Biochemist: The target is bacterial small ribosomal subunit protein uS9: MAVKKTETAAPVSFIWGTGRRKNAIARVRICEGDGKFLINNREVNDYLPRYYWASLALQPLKVAGVEGKIDVFVNAHGGGLTGQAGAVRLGVARAILKMYPAARPSLKKAGLLTRDSRMVERKKVGLKGARANKQFSKR

The starting minibinder is: ESLPIRIAKRFIRIAERQRNSPNFDDKKFEKLVKFVYRFVKKYLGIEYNPDEYYFDDPDELLEFLREVLERLQQ

The two are predicted to dock like this:
């Protein structure tokens, strides 16, 4: 029996999570799937050739018990691969938390939701409460 | 429709395409953010210091752009 036509499902809604560590940034997208994990369009073990780095990136999936249930797509840049591996871990954990709020205790206990405290205080861009200069720059 | 409303809507469409793309490109995203900063400075008089503000991902940018569009339509 041929399977046809139907595997173009309705658009998949990605859930996003971003992790930062030092100068590294990892923007993570997740969706339901079968366990794909790509960083910069390369398989996680190919992109992070040291086993330890790959294990860091994969840890949130294991802790949350969602291995094989979601696909992960990461864009990482900046810093070195050690920093990127940490950024990926944080981004994946944050995305998983949004998709599976019940995973919060496990992710938090494992220390996977740590905040970025090494940067200058940064604010989300927005029109309410933003530190934007209106019509006069105070600097 | 006024020009700034058309521009904001175009930025929203571009950000939505990037958000849903299997081939998300950080450089294109950061370039879009630069254009958005220039746009809000020109039409709203609001200047953002990149050292103090940035967008994590397209969802944050879209949330901001929708607020900007609402303000332009007032």

Structural biologist: Every structure here, and every gain, loss or lack of change in affinity, is a computational estimate rather than a measurement.

Biochemist: What happens with glutamate in place of the binder's Asp59?

Structural biologist: Asp59, in helix 3, only grazes the target's Trp16. The mutation is expected to enhance affinity, and it is carried forward. Glu59 packs against Trp16 and forms a salt bridge with the target's Lys98, although contacts from the binder's Ser21 and Ile46 disappear. The better fit against the tryptophan may be what helps.

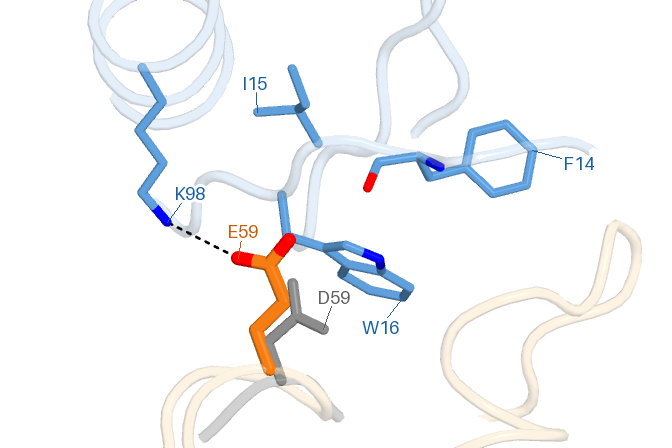
Glutamate in place of Asp59 near the target's Trp16 and Lys98, with the old side chain gray, the new one orange and target residues blue. Here and below, any dashes link polar atoms that lie close in one sampled model; the discussion ignores those that don't recur across predictions.

Biochemist: What about threonine in place of Tyr53, together with isoleucine in place of Phe55?

Structural biologist: Both aromatics sit in the loop before helix 3 and rest on the target's Val125, with Tyr53 also touching its Lys123. A large enhancement of affinity is expected, so both mutations stay. The new residues still pack on Val125, and the Thr53 backbone hydrogen-bonds to the target's Arg122. The binder's Tyr54 gains a backbone pairing with Val125, and its Glu63 a salt bridge to the target's Lys124. Smaller, beta-branched side chains may let the two loops lie together like strands, but neither mutation can be credited alone.

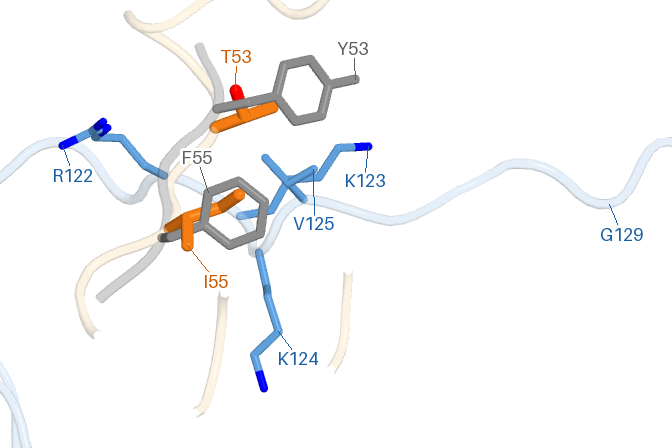
Threonine in place of Tyr53 and isoleucine in place of Phe55, beside target residues Arg122 to Val125.

Biochemist: And tyrosine in place of Pro22?

Structural biologist: Pro22, in the loop after helix 1, meets the target only through a backbone hydrogen bond to Arg29. This candidate is expected to enhance affinity and becomes the best design so far. Tyr22 keeps that bond and lays its ring against the target's Val12, Phe14 and Phe73, while the binder's Ser21 regains its bond to Arg29. The likely benefit is burial of a hydrophobic patch that proline leaves uncovered.

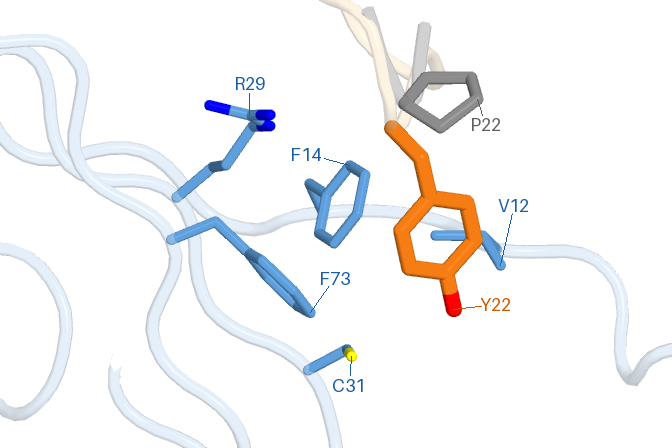
Tyrosine in place of Pro22, with the target's Val12, Phe14, Arg29 and Phe73.

Biochemist: How does it fare with leucine in place of Asn20 and phenylalanine in place of Asp57?

Structural biologist: Asn20, in helix 1, touches the target's Val12. Asp57, just before helix 3, lies against the target's Trp16 and hydrogen-bonds to its Thr18. The pair is expected to reduce affinity sharply and is dropped. No reliable binding arrangement emerges, so there are no new contacts to interpret. Phenylalanine cannot make aspartate's hydrogen bond and may crowd the site, but either mutation could be responsible.

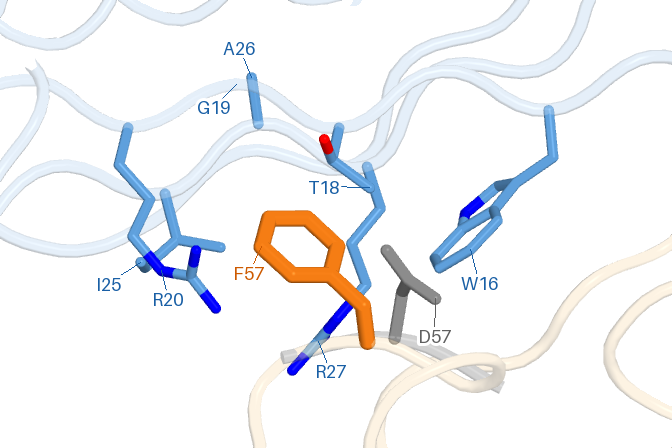
Phenylalanine in place of Asp57, near the target's Trp16, Thr18 and Arg27.

Biochemist: Suppose we have phenylalanine in place of Asn20 and glutamine in place of Ser21?

Structural biologist: Alongside Asn20's contact with the target's Val12, the Ser21 backbone bonds to the target's Arg29. Affinity is expected to fall steeply, so neither mutation is kept. Phe20 lies against the target's Pro11 and Ser13 instead, Gln21 scarcely reaches its Phe14 and Arg29, and the binder's Phe24 stops packing on the target's Asn75. The added bulk may unseat this turn, though the two mutations cannot be separated.

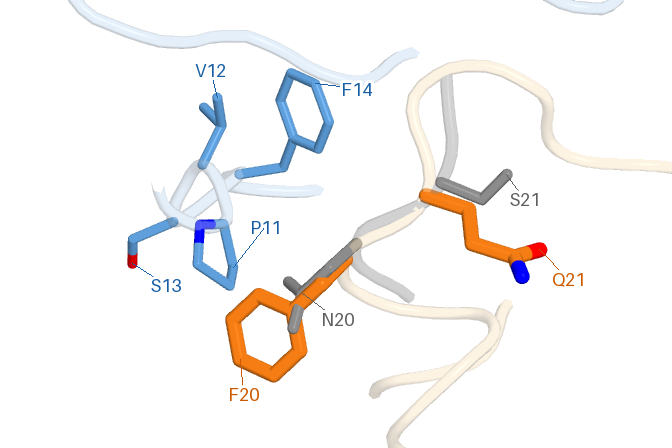
Phenylalanine in place of Asn20 and glutamine in place of Ser21, beside target residues Pro11 to Phe14.

Biochemist: What does glutamate in place of Tyr54 do?

Structural biologist: This loop tyrosine lies along the target's Arg122, Lys123 and Lys124, pairing backbones with Lys123 and Val125. Expected affinity stays about level with the best design so far, which stands. Glu54 preserves the pairing and forms salt bridges with the target's Arg20 and Arg122, but packs less widely. Charge attraction may simply offset the lost packing.

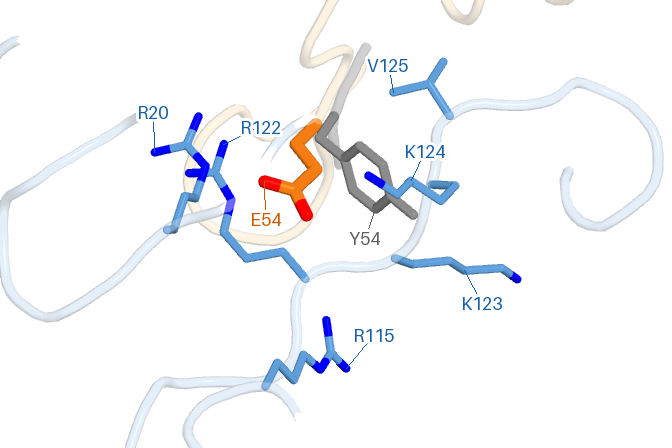
Glutamate in place of Tyr54, with the target's Arg20 and Arg122 to Val125.

Biochemist: And arginine in place of Glu67?

Structural biologist: From helix 3, Glu67 packs on the target's Leu127 and hydrogen-bonds to its backbone. No real change in affinity is expected, and glutamate stays. Arg67 merely brushes the target's Val125 to Leu127, while the binder's Ile46 picks up a Leu127 contact. The glutamate's bond seems dispensable, perhaps because it competes with water.

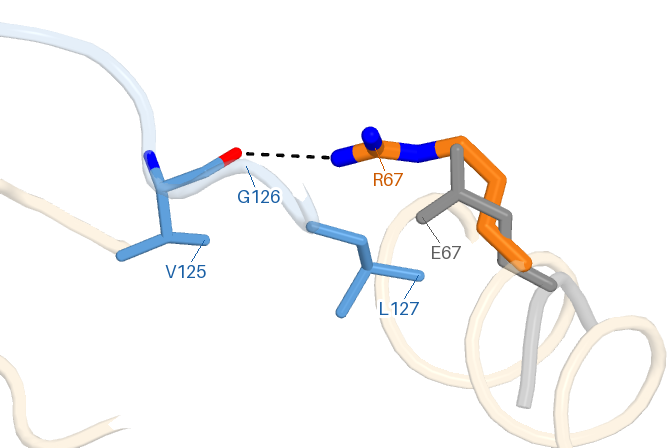
Arginine in place of Glu67, near the target's Val125, Gly126 and Leu127.

Biochemist: Does aspartate in place of Glu47 matter?

Structural biologist: Glu47, in the loop after helix 2, has no lasting contact with the target. The candidate is expected to bind about as well and is not adopted. Asp47 makes no consistent contact either, so shortening the side chain while keeping its charge probably leaves the interface alone.

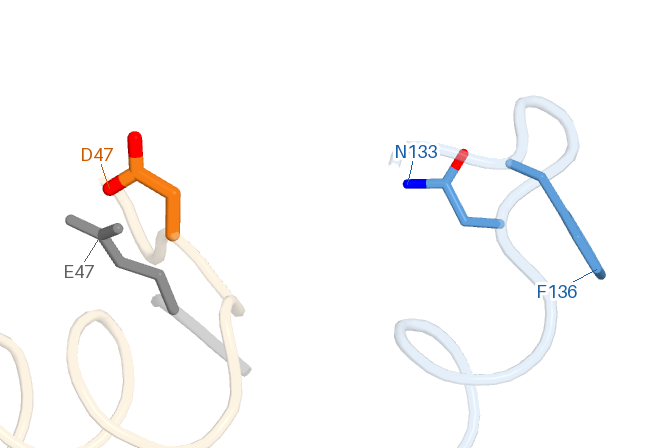
Aspartate in place of Glu47, with the target's Asn133 and Phe136.

Biochemist: What about asparagine in place of its neighbor, Tyr48?

Structural biologist: Tyr48 rests on the target's Val125 and hydrogen-bonds to the backbone of its Gly126. Affinity is expected to hold steady, and tyrosine remains. Asn48 still touches Val125, but the Gly126 bond goes, as do hydrogen bonds from the binder's Tyr54 and Glu67. New packing by the binder's Ile46 and Thr53 may compensate.

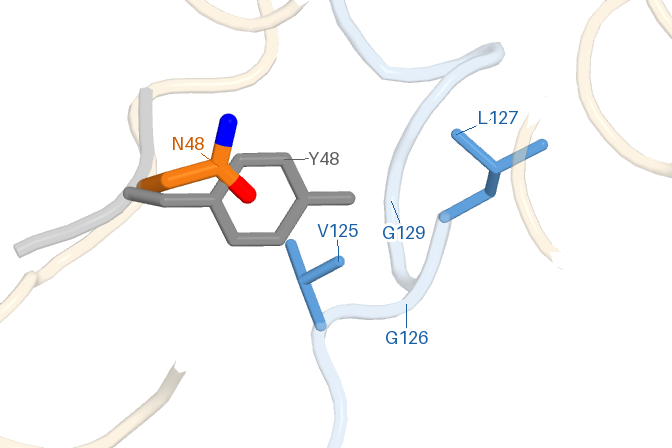
Asparagine in place of Tyr48, beside the target's Val125, Gly126 and Leu127.

Biochemist: What happens with serine in place of Glu59?

Structural biologist: Glu59 has its packing on the target's Trp16 and its salt bridge to the target's Lys98. The expected effect on affinity is negligible, so glutamate is retained. Ser59 loses the salt bridge yet still packs on Trp16. That suggests the earlier gain over aspartate does not depend on Lys98, since the tryptophan contact is what glutamate and serine share.

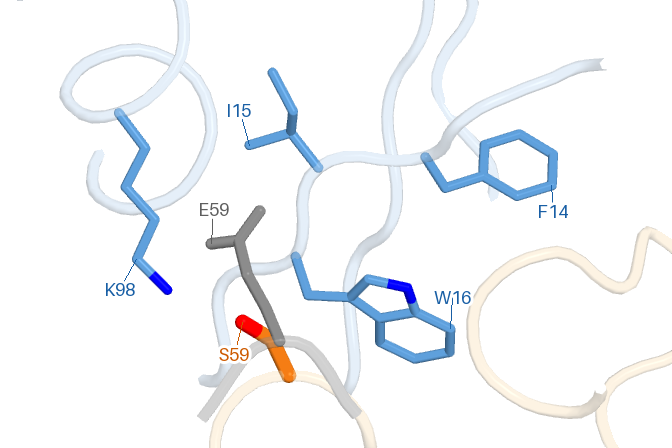
Serine in place of Glu59, near the target's Trp16 and Lys98.

Biochemist: And arginine in place of Glu63?

Structural biologist: Glu63, in helix 3, forms a salt bridge with the target's Lys124. Reversing the charge is expected to leave affinity much the same, and the mutation is set aside. Arg63 hydrogen-bonds to the backbone of the target's Val125 instead, while the binder's Thr53 loses contacts. One polar interaction appears to substitute for another.

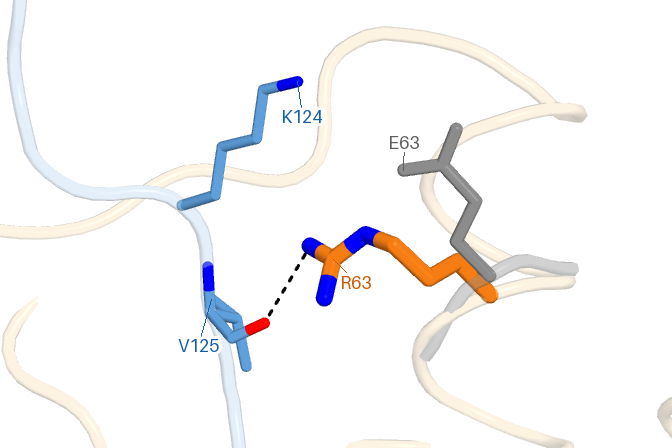
Arginine in place of Glu63, with the target's Lys124 and Val125.

Biochemist: How about alanine in place of Gly45 with tyrosine in place of Glu60?

Structural biologist: Gly45, in the loop after helix 2, makes no regular target contact, and Glu60, in helix 3, leans on the target's Lys124. Together the mutations are expected to make little difference to affinity, and neither is kept. Ala45 stays out of the interface. Tyr60 packs on the target's Lys124 and Val125 and hydrogen-bonds to the Val125 backbone. The contacts do not explain why this brings no gain.

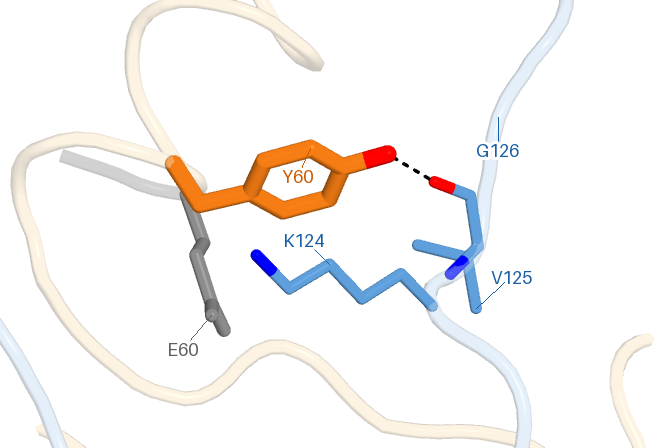
Tyrosine in place of Glu60, beside the target's Lys124, Val125 and Gly126.

Biochemist: What does arginine in place of Glu52 do?

Structural biologist: This loop glutamate pairs its backbone with that of the target's Lys123. Affinity is expected to be essentially unchanged, so Glu52 stays. Arg52 makes the same pairing. Because the bond uses only main-chain atoms, the side chain's charge probably matters little.

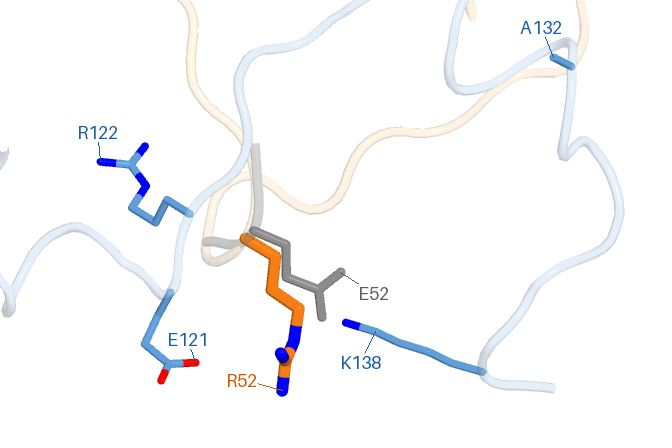
Arginine in place of Glu52, near the target's Glu121 and Arg122.

Biochemist: And serine in place of Ile55?

Structural biologist: Ile55 packs on the target's Val125 from the loop before helix 3. This mutation is expected to reduce affinity, and isoleucine is kept. Ser55 holds no stable contact with the target. A small polar side chain probably leaves exposed the valine surface that both isoleucine and the original phenylalanine cover.

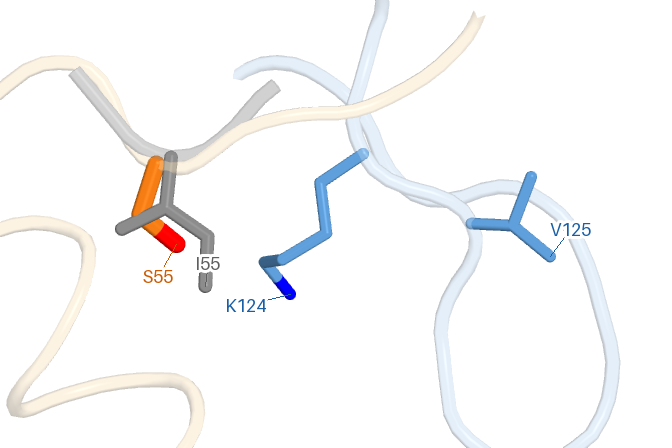
Serine in place of Ile55, with the target's Lys124 and Val125.

Biochemist: What about isoleucine in place of Glu67?

Structural biologist: Here again, glutamate offers packing and a hydrogen bond to the target's Leu127. Expected affinity barely moves, and the best design so far is unchanged. Ile67 keeps the packing without the bond. With arginine also tolerated, this position seems to demand no particular chemistry.

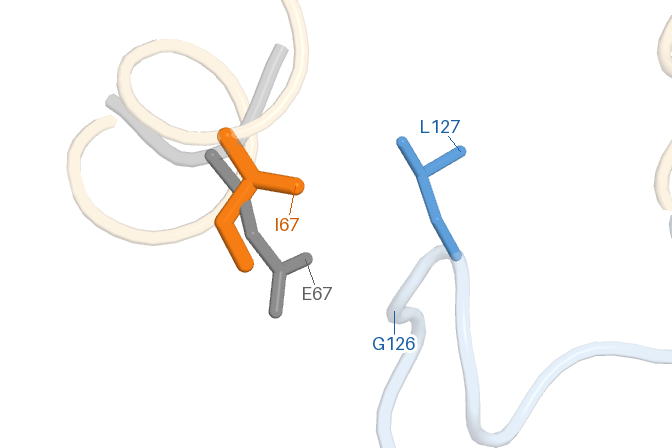
Isoleucine in place of Glu67, beside the target's Gly126 and Leu127.

Biochemist: How does lysine in place of Asp56 fare?

Structural biologist: Asp56, in the loop before helix 3, packs on the target's Thr18, forms a salt bridge with its Arg20 and bonds through the backbone to its Arg27. The candidate is expected to have similar affinity and is not taken up. Lys56 keeps the Thr18 and Arg27 contacts but loses the salt bridge. The binder also shifts on the target, shedding contacts from its Tyr37, Pro50 and Glu52. Why those losses cost so little is unclear.

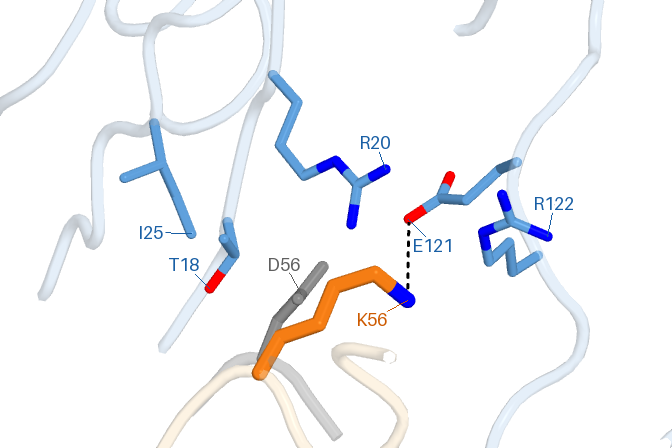
Lysine in place of Asp56, near the target's Thr18, Arg20 and Arg122.

Biochemist: And isoleucine in place of Val68?

Structural biologist: Val68, in helix 3, sits against the target's Leu127. No appreciable shift in affinity is expected, so valine remains. Although larger, Ile68 only skims the leucine. Other helix 3 residues also contact Leu127, which may make this one less important.

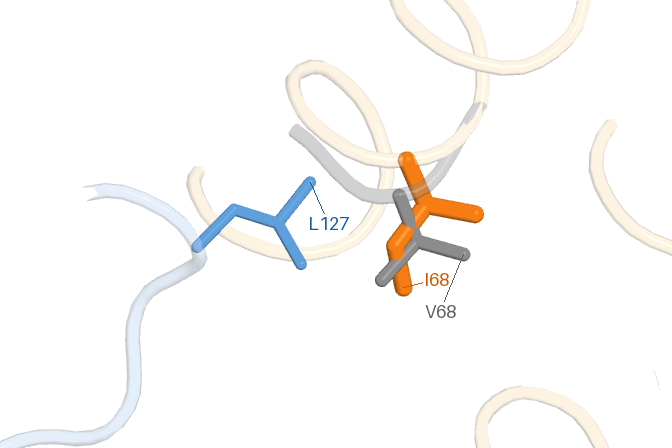
Isoleucine in place of Val68, with the target's Leu127.

Biochemist: What happens with valine in place of Thr53?

Structural biologist: Thr53 packs on the target's Val125 and bonds through its backbone to the target's Arg122. The two versions are expected to bind about equally well, and threonine stays. Val53 preserves both contacts, though the binder's Tyr37 leaves Val125. The two side chains are similar in shape, so the hydroxyl appears unnecessary.

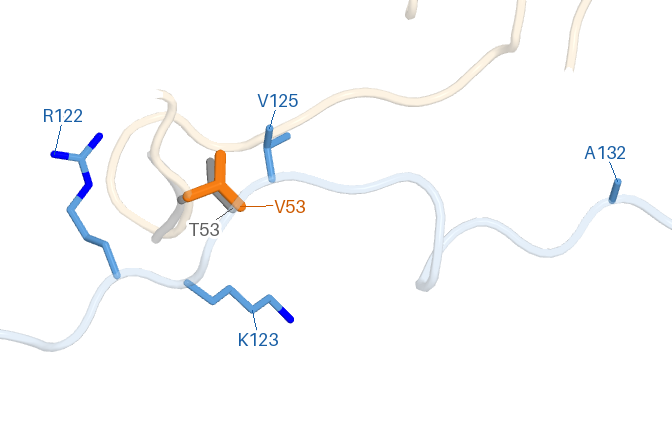
Valine in place of Thr53, beside the target's Arg122, Lys123 and Val125.

Biochemist: Which design comes out best overall?

Structural biologist: The third candidate, carrying Tyr22, Thr53, Ile55 and Glu59. It is expected to enhance affinity greatly over the start, and its interface is modelled with confidence. Its sequence is: ESLPIRIAKRFIRIAERQRNSYNFDDKKFEKLVKFVYRFVKKYLGIEYNPDETYIDDPEELLEFLREVLERLQQ

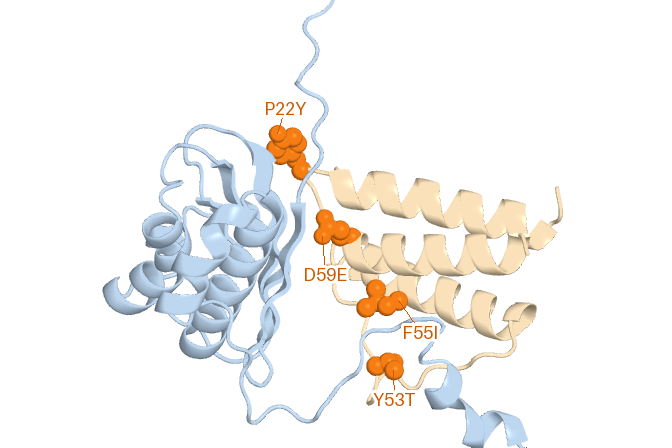
The final complex, with the target pale blue, the binder pale orange and side chains that differ from the start as orange spheres.

Biochemist: So what does this target want from a binder?

Structural biologist: The predictions favor covering hydrophobic surface in two regions. On and beside the target's strands, they favor an aromatic ring at binder position 22 against Val12, Phe14 and Phe73, and a residue at 59 that packs on Trp16, whether glutamate or serine. The binder's Arg19, Phe24 and Pro58 also contact that tryptophan, and its Asp26 and Glu30 pair with the target's Arg27, though these positions are untested.

Along the target's loop from Arg122 to Leu127, the predictions favor backbone hydrogen bonds from binder positions 52 to 54, with compact threonine or valine at 53 combined with hydrophobic isoleucine at 55 against the target's Val125. Individual salt bridges seem to matter less, since those from binder positions 56, 59 and 63 can each go with little expected cost.

They disfavor a small polar residue at binder position 55, and a bulky hydrophobic residue at 20 combined with either glutamine at 21 or phenylalanine at 57. Keeping the binder's Asn20, Ser21 and Asp57 is therefore the cautious choice.